# Mutating a helical minibinder against a Coprobacillaceae Hpt domain

The binder covers a mostly helical surface of an Hpt domain-containing protein from Coprobacillaceae, where leucine, isoleucine, methionine and phenylalanine side chains lie among charged and polar ones. All structures and outcomes here are computed, with a model's judgement of each complex standing in for a measurement.

Target sequence: MNLKEAYQQFGGDYQGVMTRLQNEEMITRLAKKFIDDESYQSLKENLEKNNIDEAFRFVHTLKGICSNFGFNDLYESSCLLTEELRNRQTEHVEEYFKKITNDYEKVIQALKQLD

Starting binder, 74 residues: SDDDFIEMMARALVRKRRRLAELREQGNRAGARRVAREIIEAFYLMSILLDDEELEELGRSIEREKEEMARERR

Backbone model:
């Protein structure tokens, strides 16, 4: 599967990332580095420990990565949790993190199939 | 190879910085802002996704690319 097909699979903004980085091979290799990025796992662990300040740092990082790559669904779900934790609210944390998990898995599954 | 990947990224960044300088000399404020943002966003991803050793090599590769482009302009 090529980079454009992966972006179609998870509904990302392929044109946006191409405009920003302009090199498809570089984008592919950086996106594969995201597979090993710890932001999602660290977010999960800190939410489980109720470490809200650390959870905020990791979801904010995850949001930034998604914005730059054009991972639109994961960006939006990350925004929801970022704002919840920015306000130190916890009412919707489980709901928003579940959305993040679903969106994250879609991106990772597609990226693992890149040639 | 891994070395080729880091050098490719360094070349891309140096070319964008050269383009930024050209846009500023031309007085093209909108283009300069756009290219400056692209540099910041690319470097953001690299700073998060590369390990310390890869970042050190990126820095060295950027310096080599700057020297190569300076020689090419003579």
């Amino acid at each position: 599967m090529n980079l454009k097909e992966a972006y179609q699979q998870f509904g990302g903004d392929y044109q946006g990332v191409m405009t920003r980085l302009q090199n498809e091979e570089m984008i592919t290799r950086l996106a594969k580095k995201f597979i090993d990025d710890e932001s999602y796992q660290s977010l999960k662990e800190n939410l489980e420990k109720n470490n809200i300040d650390e959870a905020f740092r990791f979801v904010h990082t995850l949001k930034g990565i998604c914005s730059n790559f054009g991972f639109n669904d994961l960006y939006e779900s990350s925004c929801l949790l970022t704002e919840e934790l920015r306000n130190r609210q916890t009412e919707h944390v489980e709901e928003y993190f579940k959305k993040i998990t679903n969106d994250y898995e879609k991106v990772i599954q597609a990226l693992k199939q890149l040639d | 190879s891994d070395d080729d990947f880091i050098e490719m990224m360094a070349r891309a960044l140096v070319r964008k910085r050269r383009r930024l300088a050209e846009l500023r000399e031309q007085g093209n404020r909108a283009g300069a802002r756009r290219v400056a943002r692209e540099i910041i966003e690319a470097f953001y991803l690299m700073s998060i996704l590369l390990d310390d050793e890869e970042l050190e090599e990126l820095g060295r590769s950027i310096e080599r690319e700057k020297e190569e482009m300076a020689r090419e302009r003579r």

Initially, binder helix 1 lies along target Met26, Arg29 and Leu30, while helix 2 crosses target Ile65, Asn68 and Phe69. Helix 3 reaches target Lys33. Each round mutates the best design so far, called the template, and is compared with it. Mutations always refer to the binder.

## Round 1: Glu38Asp/Leu45Pro

Predicted affinity decreases, and the template is kept. Both positions are in helix 2, where Glu38 only grazes the target but Leu45 rests against target Ile65, Asn68 and Phe69. The variant has no reliable pose. Proline is the likelier cause, since it shortens a hydrophobic side chain and interrupts helical hydrogen bonding.

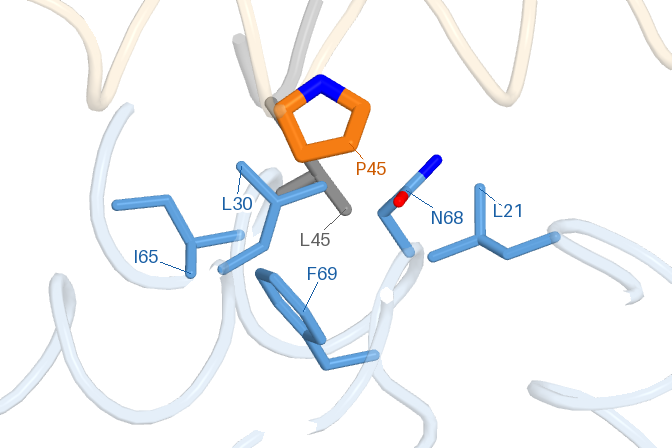
Leu45Pro near target Ile65, Asn68 and Phe69, with the old side chain gray, the new one orange and target residues blue. Each close-up shows one of several predicted models, with close polar atoms joined by dashes; the discussion ignores those that don't recur across predictions.

## Round 2: Glu41Met/Glu54Arg

Predicted affinity holds about steady, so the template stays. In helix 2, Met41 keeps the contact with target Arg20 but leaves Asn68. In helix 3, Arg54 gives up the salt bridge to target Lys33. Binder Asp2 now pairs with that lysine, which may compensate.

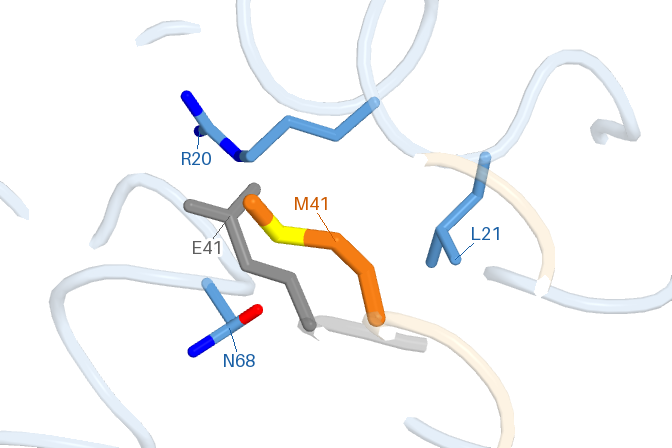
Glu41Met beside target Arg20, Leu21 and Asn68.

## Round 3: Ala12Val/Ala42Ile

Predicted affinity increases, making this variant the template. Val12 in helix 1 meets target Met26, as alanine did. Ile42 in helix 2 settles against target Leu21, which alanine scarcely reached. The larger side chains plausibly bury more hydrophobic surface, though their contributions cannot be separated.

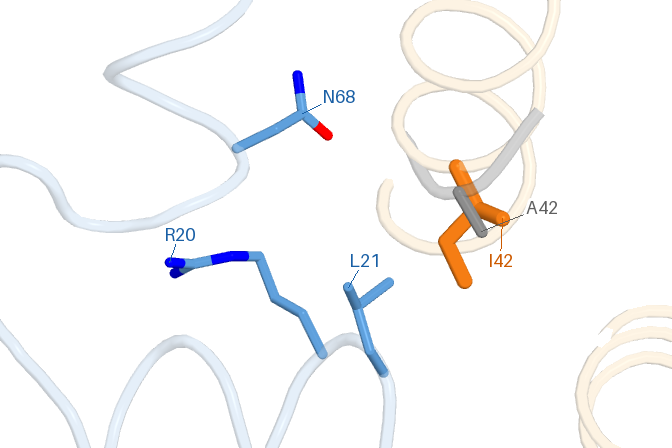
Ala42Ile beside target Arg20, Leu21 and Asn68.

## Round 4: Leu45Glu/Glu54Met

Predicted affinity decreases sharply, and both mutations are dropped. The model cannot place the variant with confidence. Glu45 brings a charge to the position facing target Ile65 and Phe69, while Met54 cannot form a salt bridge with target Lys33. Either could be costly.

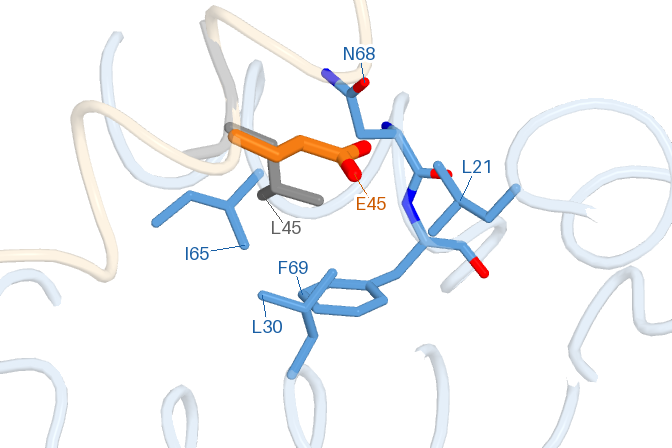
Leu45Glu laid onto the template's pose, near target Ile65, Asn68 and Phe69.

## Round 5: Phe5Tyr/Glu41Leu/Glu54Met

A large decrease in predicted affinity leaves the template unchanged. Tyr5 in helix 1 retains phenylalanine's contacts with target Arg29, Leu30 and Lys33, and Leu41 lies more closely against target Arg20 and Asn68. However, Met54 touches target Lys33 without pairing its charge, and binder Met8 loses target Met26. These losses may outweigh the added packing.

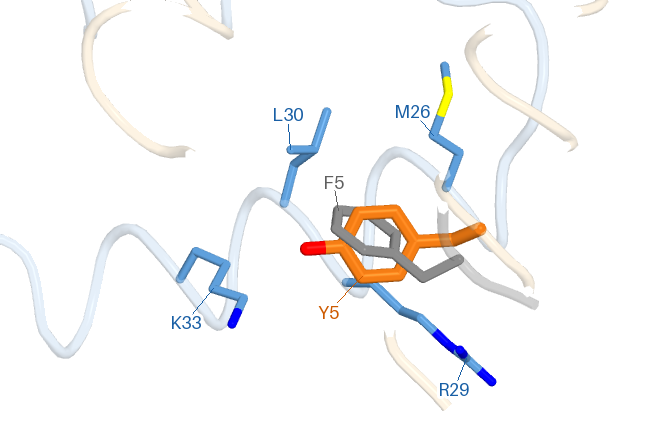
Phe5Tyr beside target Met26, Arg29, Leu30 and Lys33.

## Round 6: Glu41Met/Leu45Tyr

This pair decreases predicted affinity steeply and is discarded. No dependable pose emerges. Met41 was tolerated in round 2, so suspicion falls on Tyr45, whose ring and hydroxyl may fit poorly where leucine met target Ile65 and Phe69.

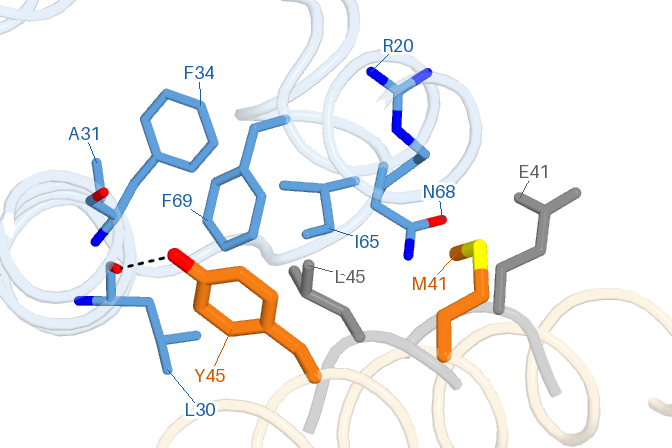
Leu45Tyr and Glu41Met near target Arg20, Ile65, Asn68 and Phe69.

## Round 7: Glu41Leu/Leu45Ala/Glu54Gln

Predicted affinity decreases greatly, so the template stands. Ala45 keeps target Phe69 but loses Ile65 and Asn68, and neutral Gln54 only brushes target Lys33. Leu41 gains packing against target Arg20 and a backbone hydrogen bond with Asn68, apparently too little to offset the lost contacts and salt bridge.

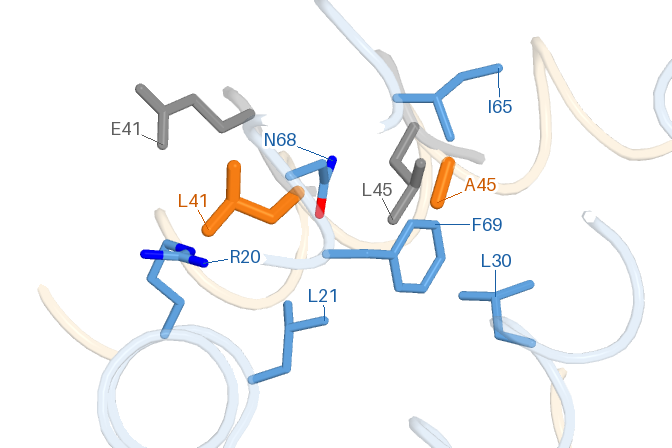
Leu45Ala and Glu41Leu near target Arg20, Ile65, Asn68 and Phe69.

## Round 8: Phe5Ile/Glu41Arg/Leu45Ser

Predicted affinity is essentially unchanged, as is the template. Ile5 trades target Lys33 for Met26. Ser45 leaves target Ile65 and Phe69 but hydrogen bonds to Asn68. Arg41 bonds to target Ser67, despite sitting near the like charge of Arg20. These bonds, with new contacts from binder Asp2, Tyr44 and Met46, may make up for the missing leucine.

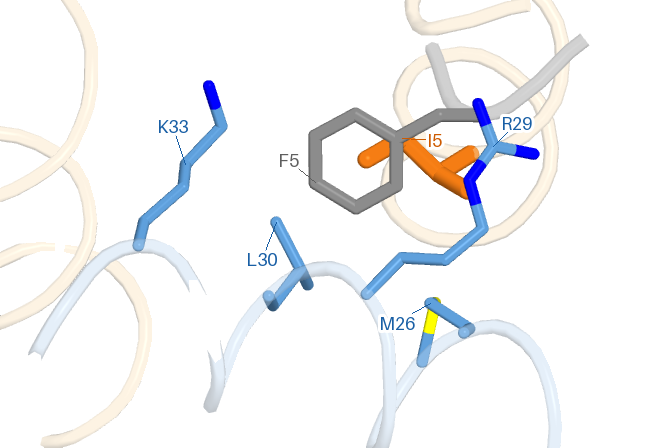
Phe5Ile beside target Met26, Arg29, Leu30 and Lys33.

## Round 9: Ile42Pro/Leu45Gln

The result is a large decrease in predicted affinity, and the template is retained. Pro42 abandons target Leu21 for Asn68, and Gln45 exchanges leucine's packing for a hydrogen bond to that same asparagine. The binder shifts, with its Tyr44 and Ile48 losing target Gly64 and Thr61. Proline may distort helix 2 enough that new contacts elsewhere cannot compensate.

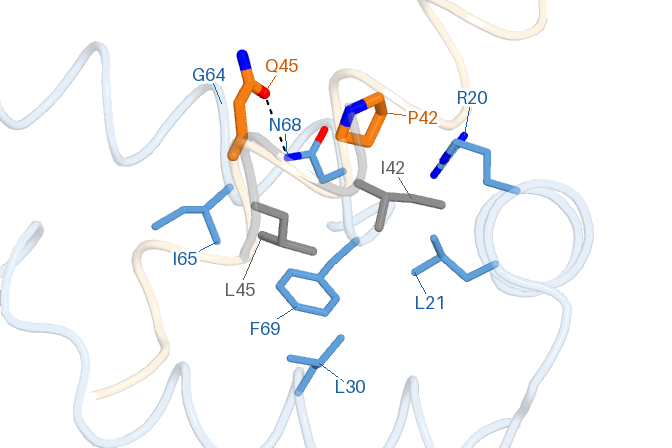
Leu45Gln and Ile42Pro near target Leu21, Ile65, Asn68 and Phe69.

## Round 10: Lys16Phe/Tyr44Glu

Predicted affinity increases, and both mutations enter the template. Phe16 in helix 1 only skims target Arg20, much as lysine did. Glu44 in helix 2 loses tyrosine's contact with target Gly64 and finds no stable partner. The contacts do not explain the gain, although both mutations make the binder less positive beside a site bearing several basic residues.

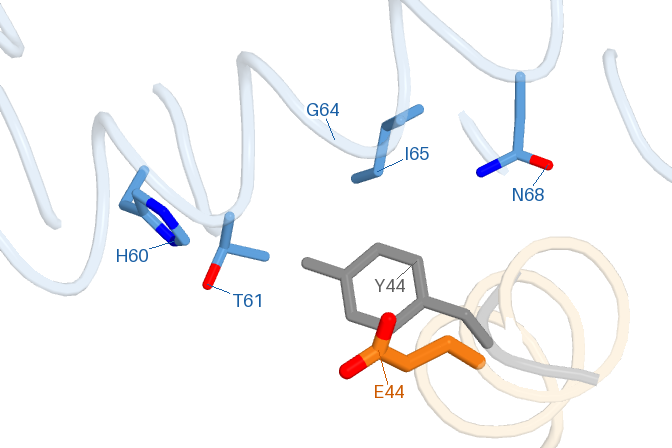
Tyr44Glu near target Thr61, Gly64 and Asn68.

## Round 11: Asp2Gly/Glu41Lys/Leu45Phe

There is little change in predicted affinity, so none of these is adopted. Phe45 reproduces leucine's contacts with target Leu30, Ile65, Asn68 and Phe69. Gly2 in helix 1 loses the salt bridge to target Arg29, and Lys41 puts a positive charge near target Arg20. New packing by binder Met9 on target Leu30 and binder Leu49 on target Phe34 may balance those costs.

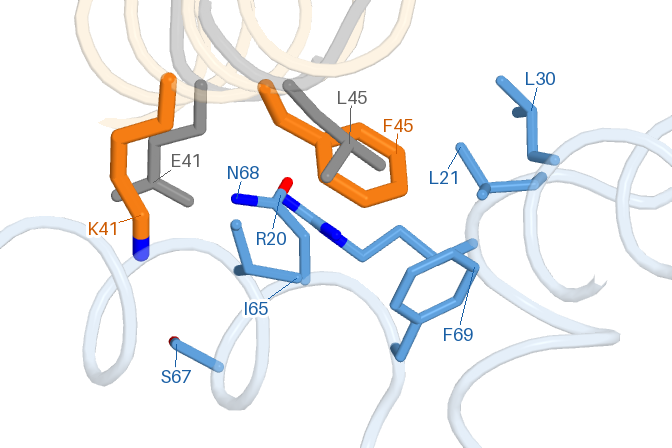
Leu45Phe and Glu41Lys near target Arg20, Leu30, Ile65 and Phe69.

## Round 12: Glu38Gln/Leu45Glu

Predicted affinity decreases heavily, and the template stays. The binding position becomes uncertain. Gln38 is a modest substitution beside target Arg20, whereas Glu45 again brings a carboxylate to a largely hydrophobic patch. The resemblance to round 4 suggests that this charge is poorly tolerated.

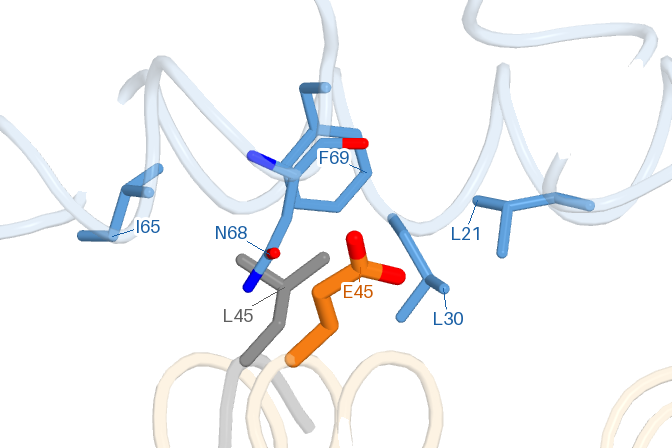
Leu45Glu near target Leu30, Ile65 and Phe69.

## Round 13: Glu38Asp/Ile48Arg/Glu54Asp

These mutations produce a large decrease in predicted affinity and are set aside. No trustworthy pose is found. Arg48 puts a long, charged side chain where isoleucine in helix 2 fitted against target Thr61 and Ile65. The two shorter aspartates may also reach target Arg20 and Lys33 less easily.

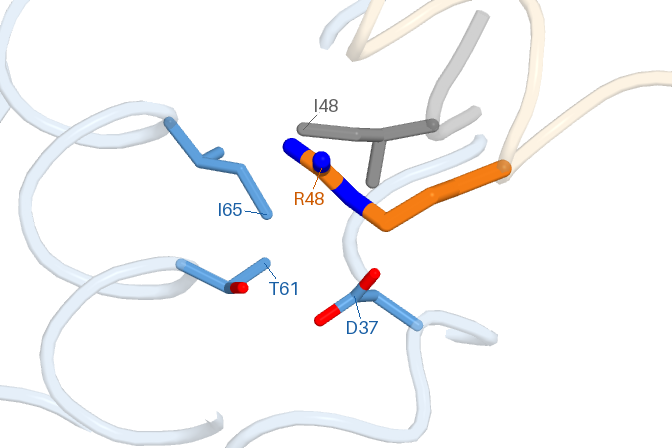
Ile48Arg near target Asp37, Thr61 and Ile65.

## Round 14: Met8Ile/Glu57Met

Predicted affinity decreases, leaving the template in place. Ile8 in helix 1 keeps target Glu25 but loses Met26, perhaps because it lacks methionine's reach. Binder Leu45 also loses target Leu30. Position 57 in helix 3 has no lasting target contact before or after.

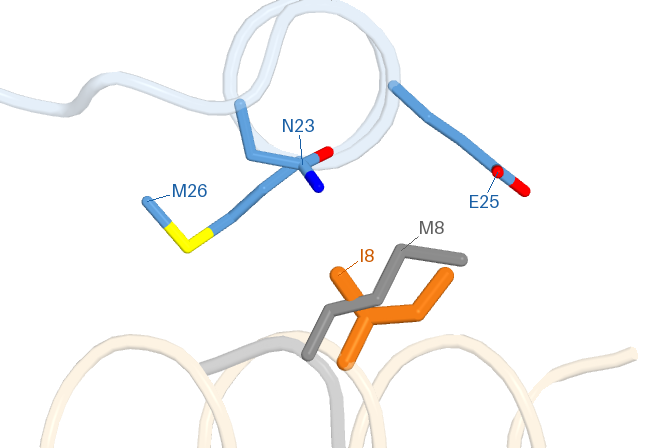
Met8Ile beside target Asn23, Glu25 and Met26.

## Round 15: Asp4Glu/Met9Ile/Glu38Tyr

With an increase in predicted affinity, this variant becomes the template. Tyr38 covers target Thr19 as well as Arg20, plausibly because its ring offers a broader surface. In helix 1, Ile9 keeps target Met26 and Glu4 stays out of contact. Binder Val12 and Phe16 gain target Gln22, and binder Met46 takes over target Leu30 from Leu45. The gain cannot be assigned to one mutation.

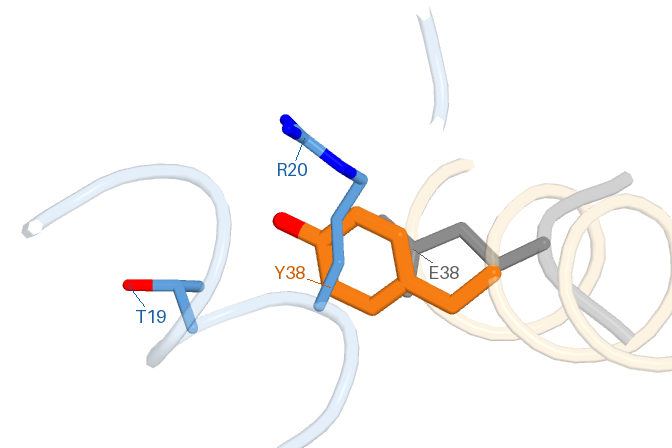
Glu38Tyr beside target Thr19 and Arg20.

## Round 16: Tyr38Phe/Met46Arg/Ile48Met

Predicted affinity decreases substantially, and the template is kept. The model offers no clear placement. Arg46 is a plausible culprit, introducing a charge where methionine in helix 2 met target Leu30. Losing the hydroxyl at position 38 or reshaping the side chain against target Thr61 and Ile65 could also contribute.

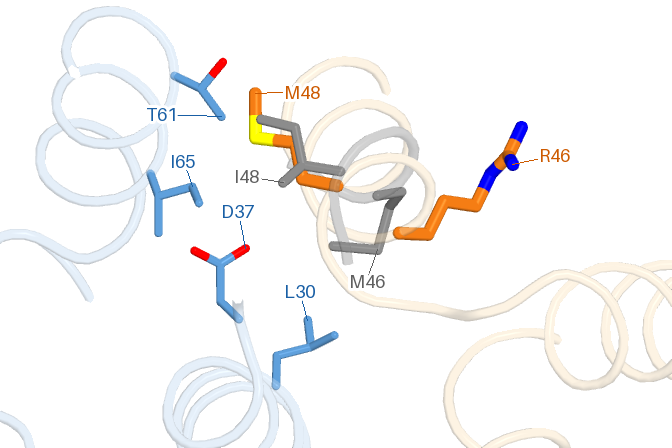
Ile48Met and Met46Arg near target Leu30, Thr61 and Ile65.

## Round 17: Val12Ile/Leu45Phe

A steep decrease in predicted affinity rules out this pair. Phe45 gains target Arg20, Leu21 and Leu30 but loses Ile65. Ile12 and binder Phe16 both lose target Gln22, binder Tyr38 leaves target Thr19, and the salt bridge from binder Asp2 breaks, although binder Glu41 forms one with target Arg20. Phe45 was tolerated in round 11, so its bulk may be a problem only alongside the newer side chains.

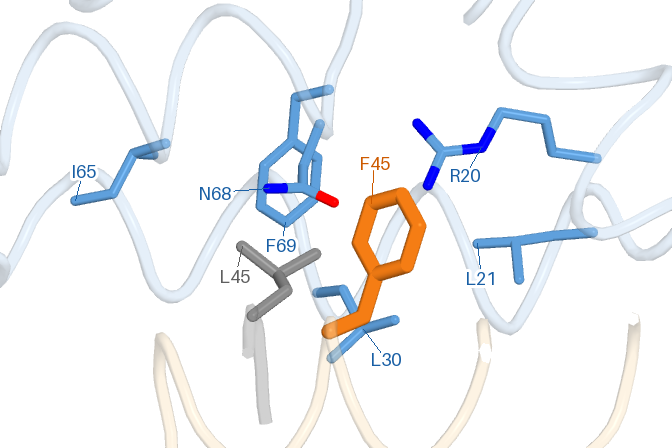
Leu45Phe near target Arg20, Leu21, Leu30, Ile65 and Phe69.

## Round 18: Asp2Lys/Leu49Val

Predicted affinity decreases by a wide margin, and the template remains. The pose is unresolved. Lys2 puts a like charge where aspartate paired with target Arg29. Val49 in helix 2 may be too short to span target Leu30, Lys33, Asp37 and Phe69 as leucine did.

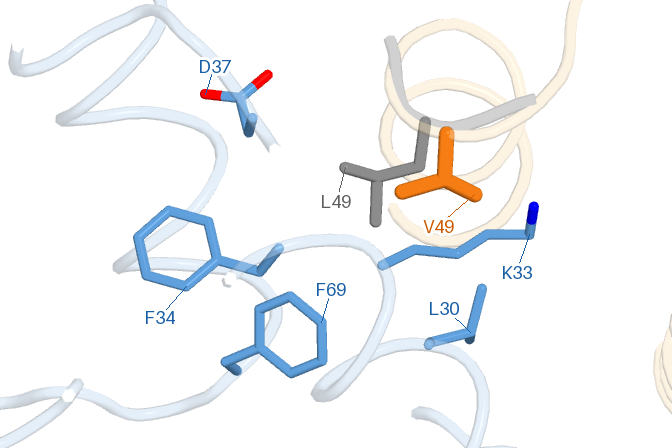
Leu49Val laid onto the template's pose, near target Leu30, Lys33, Asp37 and Phe69.

## Round 19: Glu7Gln/Arg17Met/Glu41Gly

Predicted affinity increases, and all three are carried forward. Positions 7 and 17 in helix 1 have no persistent target contact in either form. Glu41 lightly touched target Arg20 and Asn68, and glycine only grazes the latter. Binder Glu44 now hydrogen bonds to target Asn68, possibly because removing the neighbouring side chain makes room.

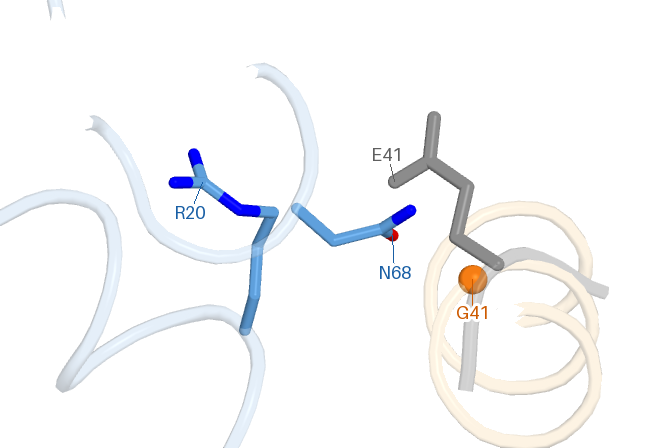
Glu41Gly beside target Arg20 and Asn68.

## The resulting design

The round 19 variant is the best overall, combining the mutations from rounds 3, 10, 15 and 19. Its modelled interface is confident, and its predicted affinity is far above the starting binder's.

Final sequence: SDDEFIQMIARVLVRFMRRLAELREQGNRAGARRVARYIIGIFELMSILLDDEELEELGRSIEREKEEMARERR

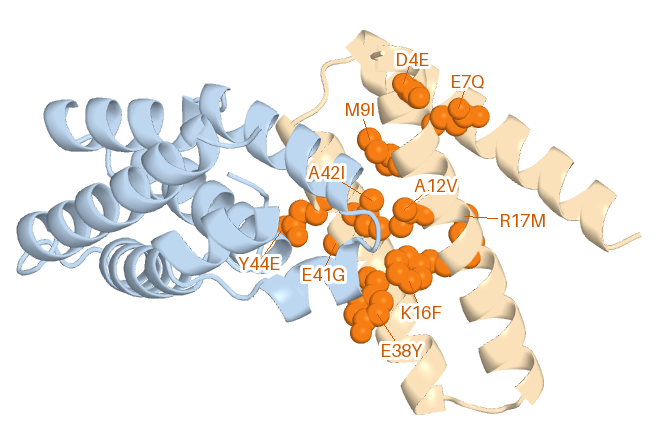
The whole final complex, with the target pale blue, the binder pale orange and side chains that differ from the start as orange spheres.

## What this target wants from a binder

The predictions favor a hydrophobic face on binder helix 2: Ile42 against target Leu21, Leu45 against Ile65 and Phe69, Met46 against Leu30, Ile48 against Thr61 and Ile65, and Leu49 against Leu30 and Phe69. Leucine is the safest choice at position 45, with serine and phenylalanine each breaking even in one combination. On helix 1, binder Met8, Ile9 and Val12 gather around target Met26, while binder Phe5 covers target Arg29, Leu30 and Lys33.

At the edges, the predictions favor binder Tyr38 and Phe16 beside target Arg20, and Glu44 bonding to target Asn68, with no side chain needed at position 41. Binder Asp2 and Glu54 supply acidic partners for target Arg29 and Lys33, though each can be lost in some combinations.

The predictions argue against proline in helix 2, charge at binder positions 45, 46 and 48, and shorter side chains at 8 and 49. Every round changes several residues together, so these preferences are inferences from combinations.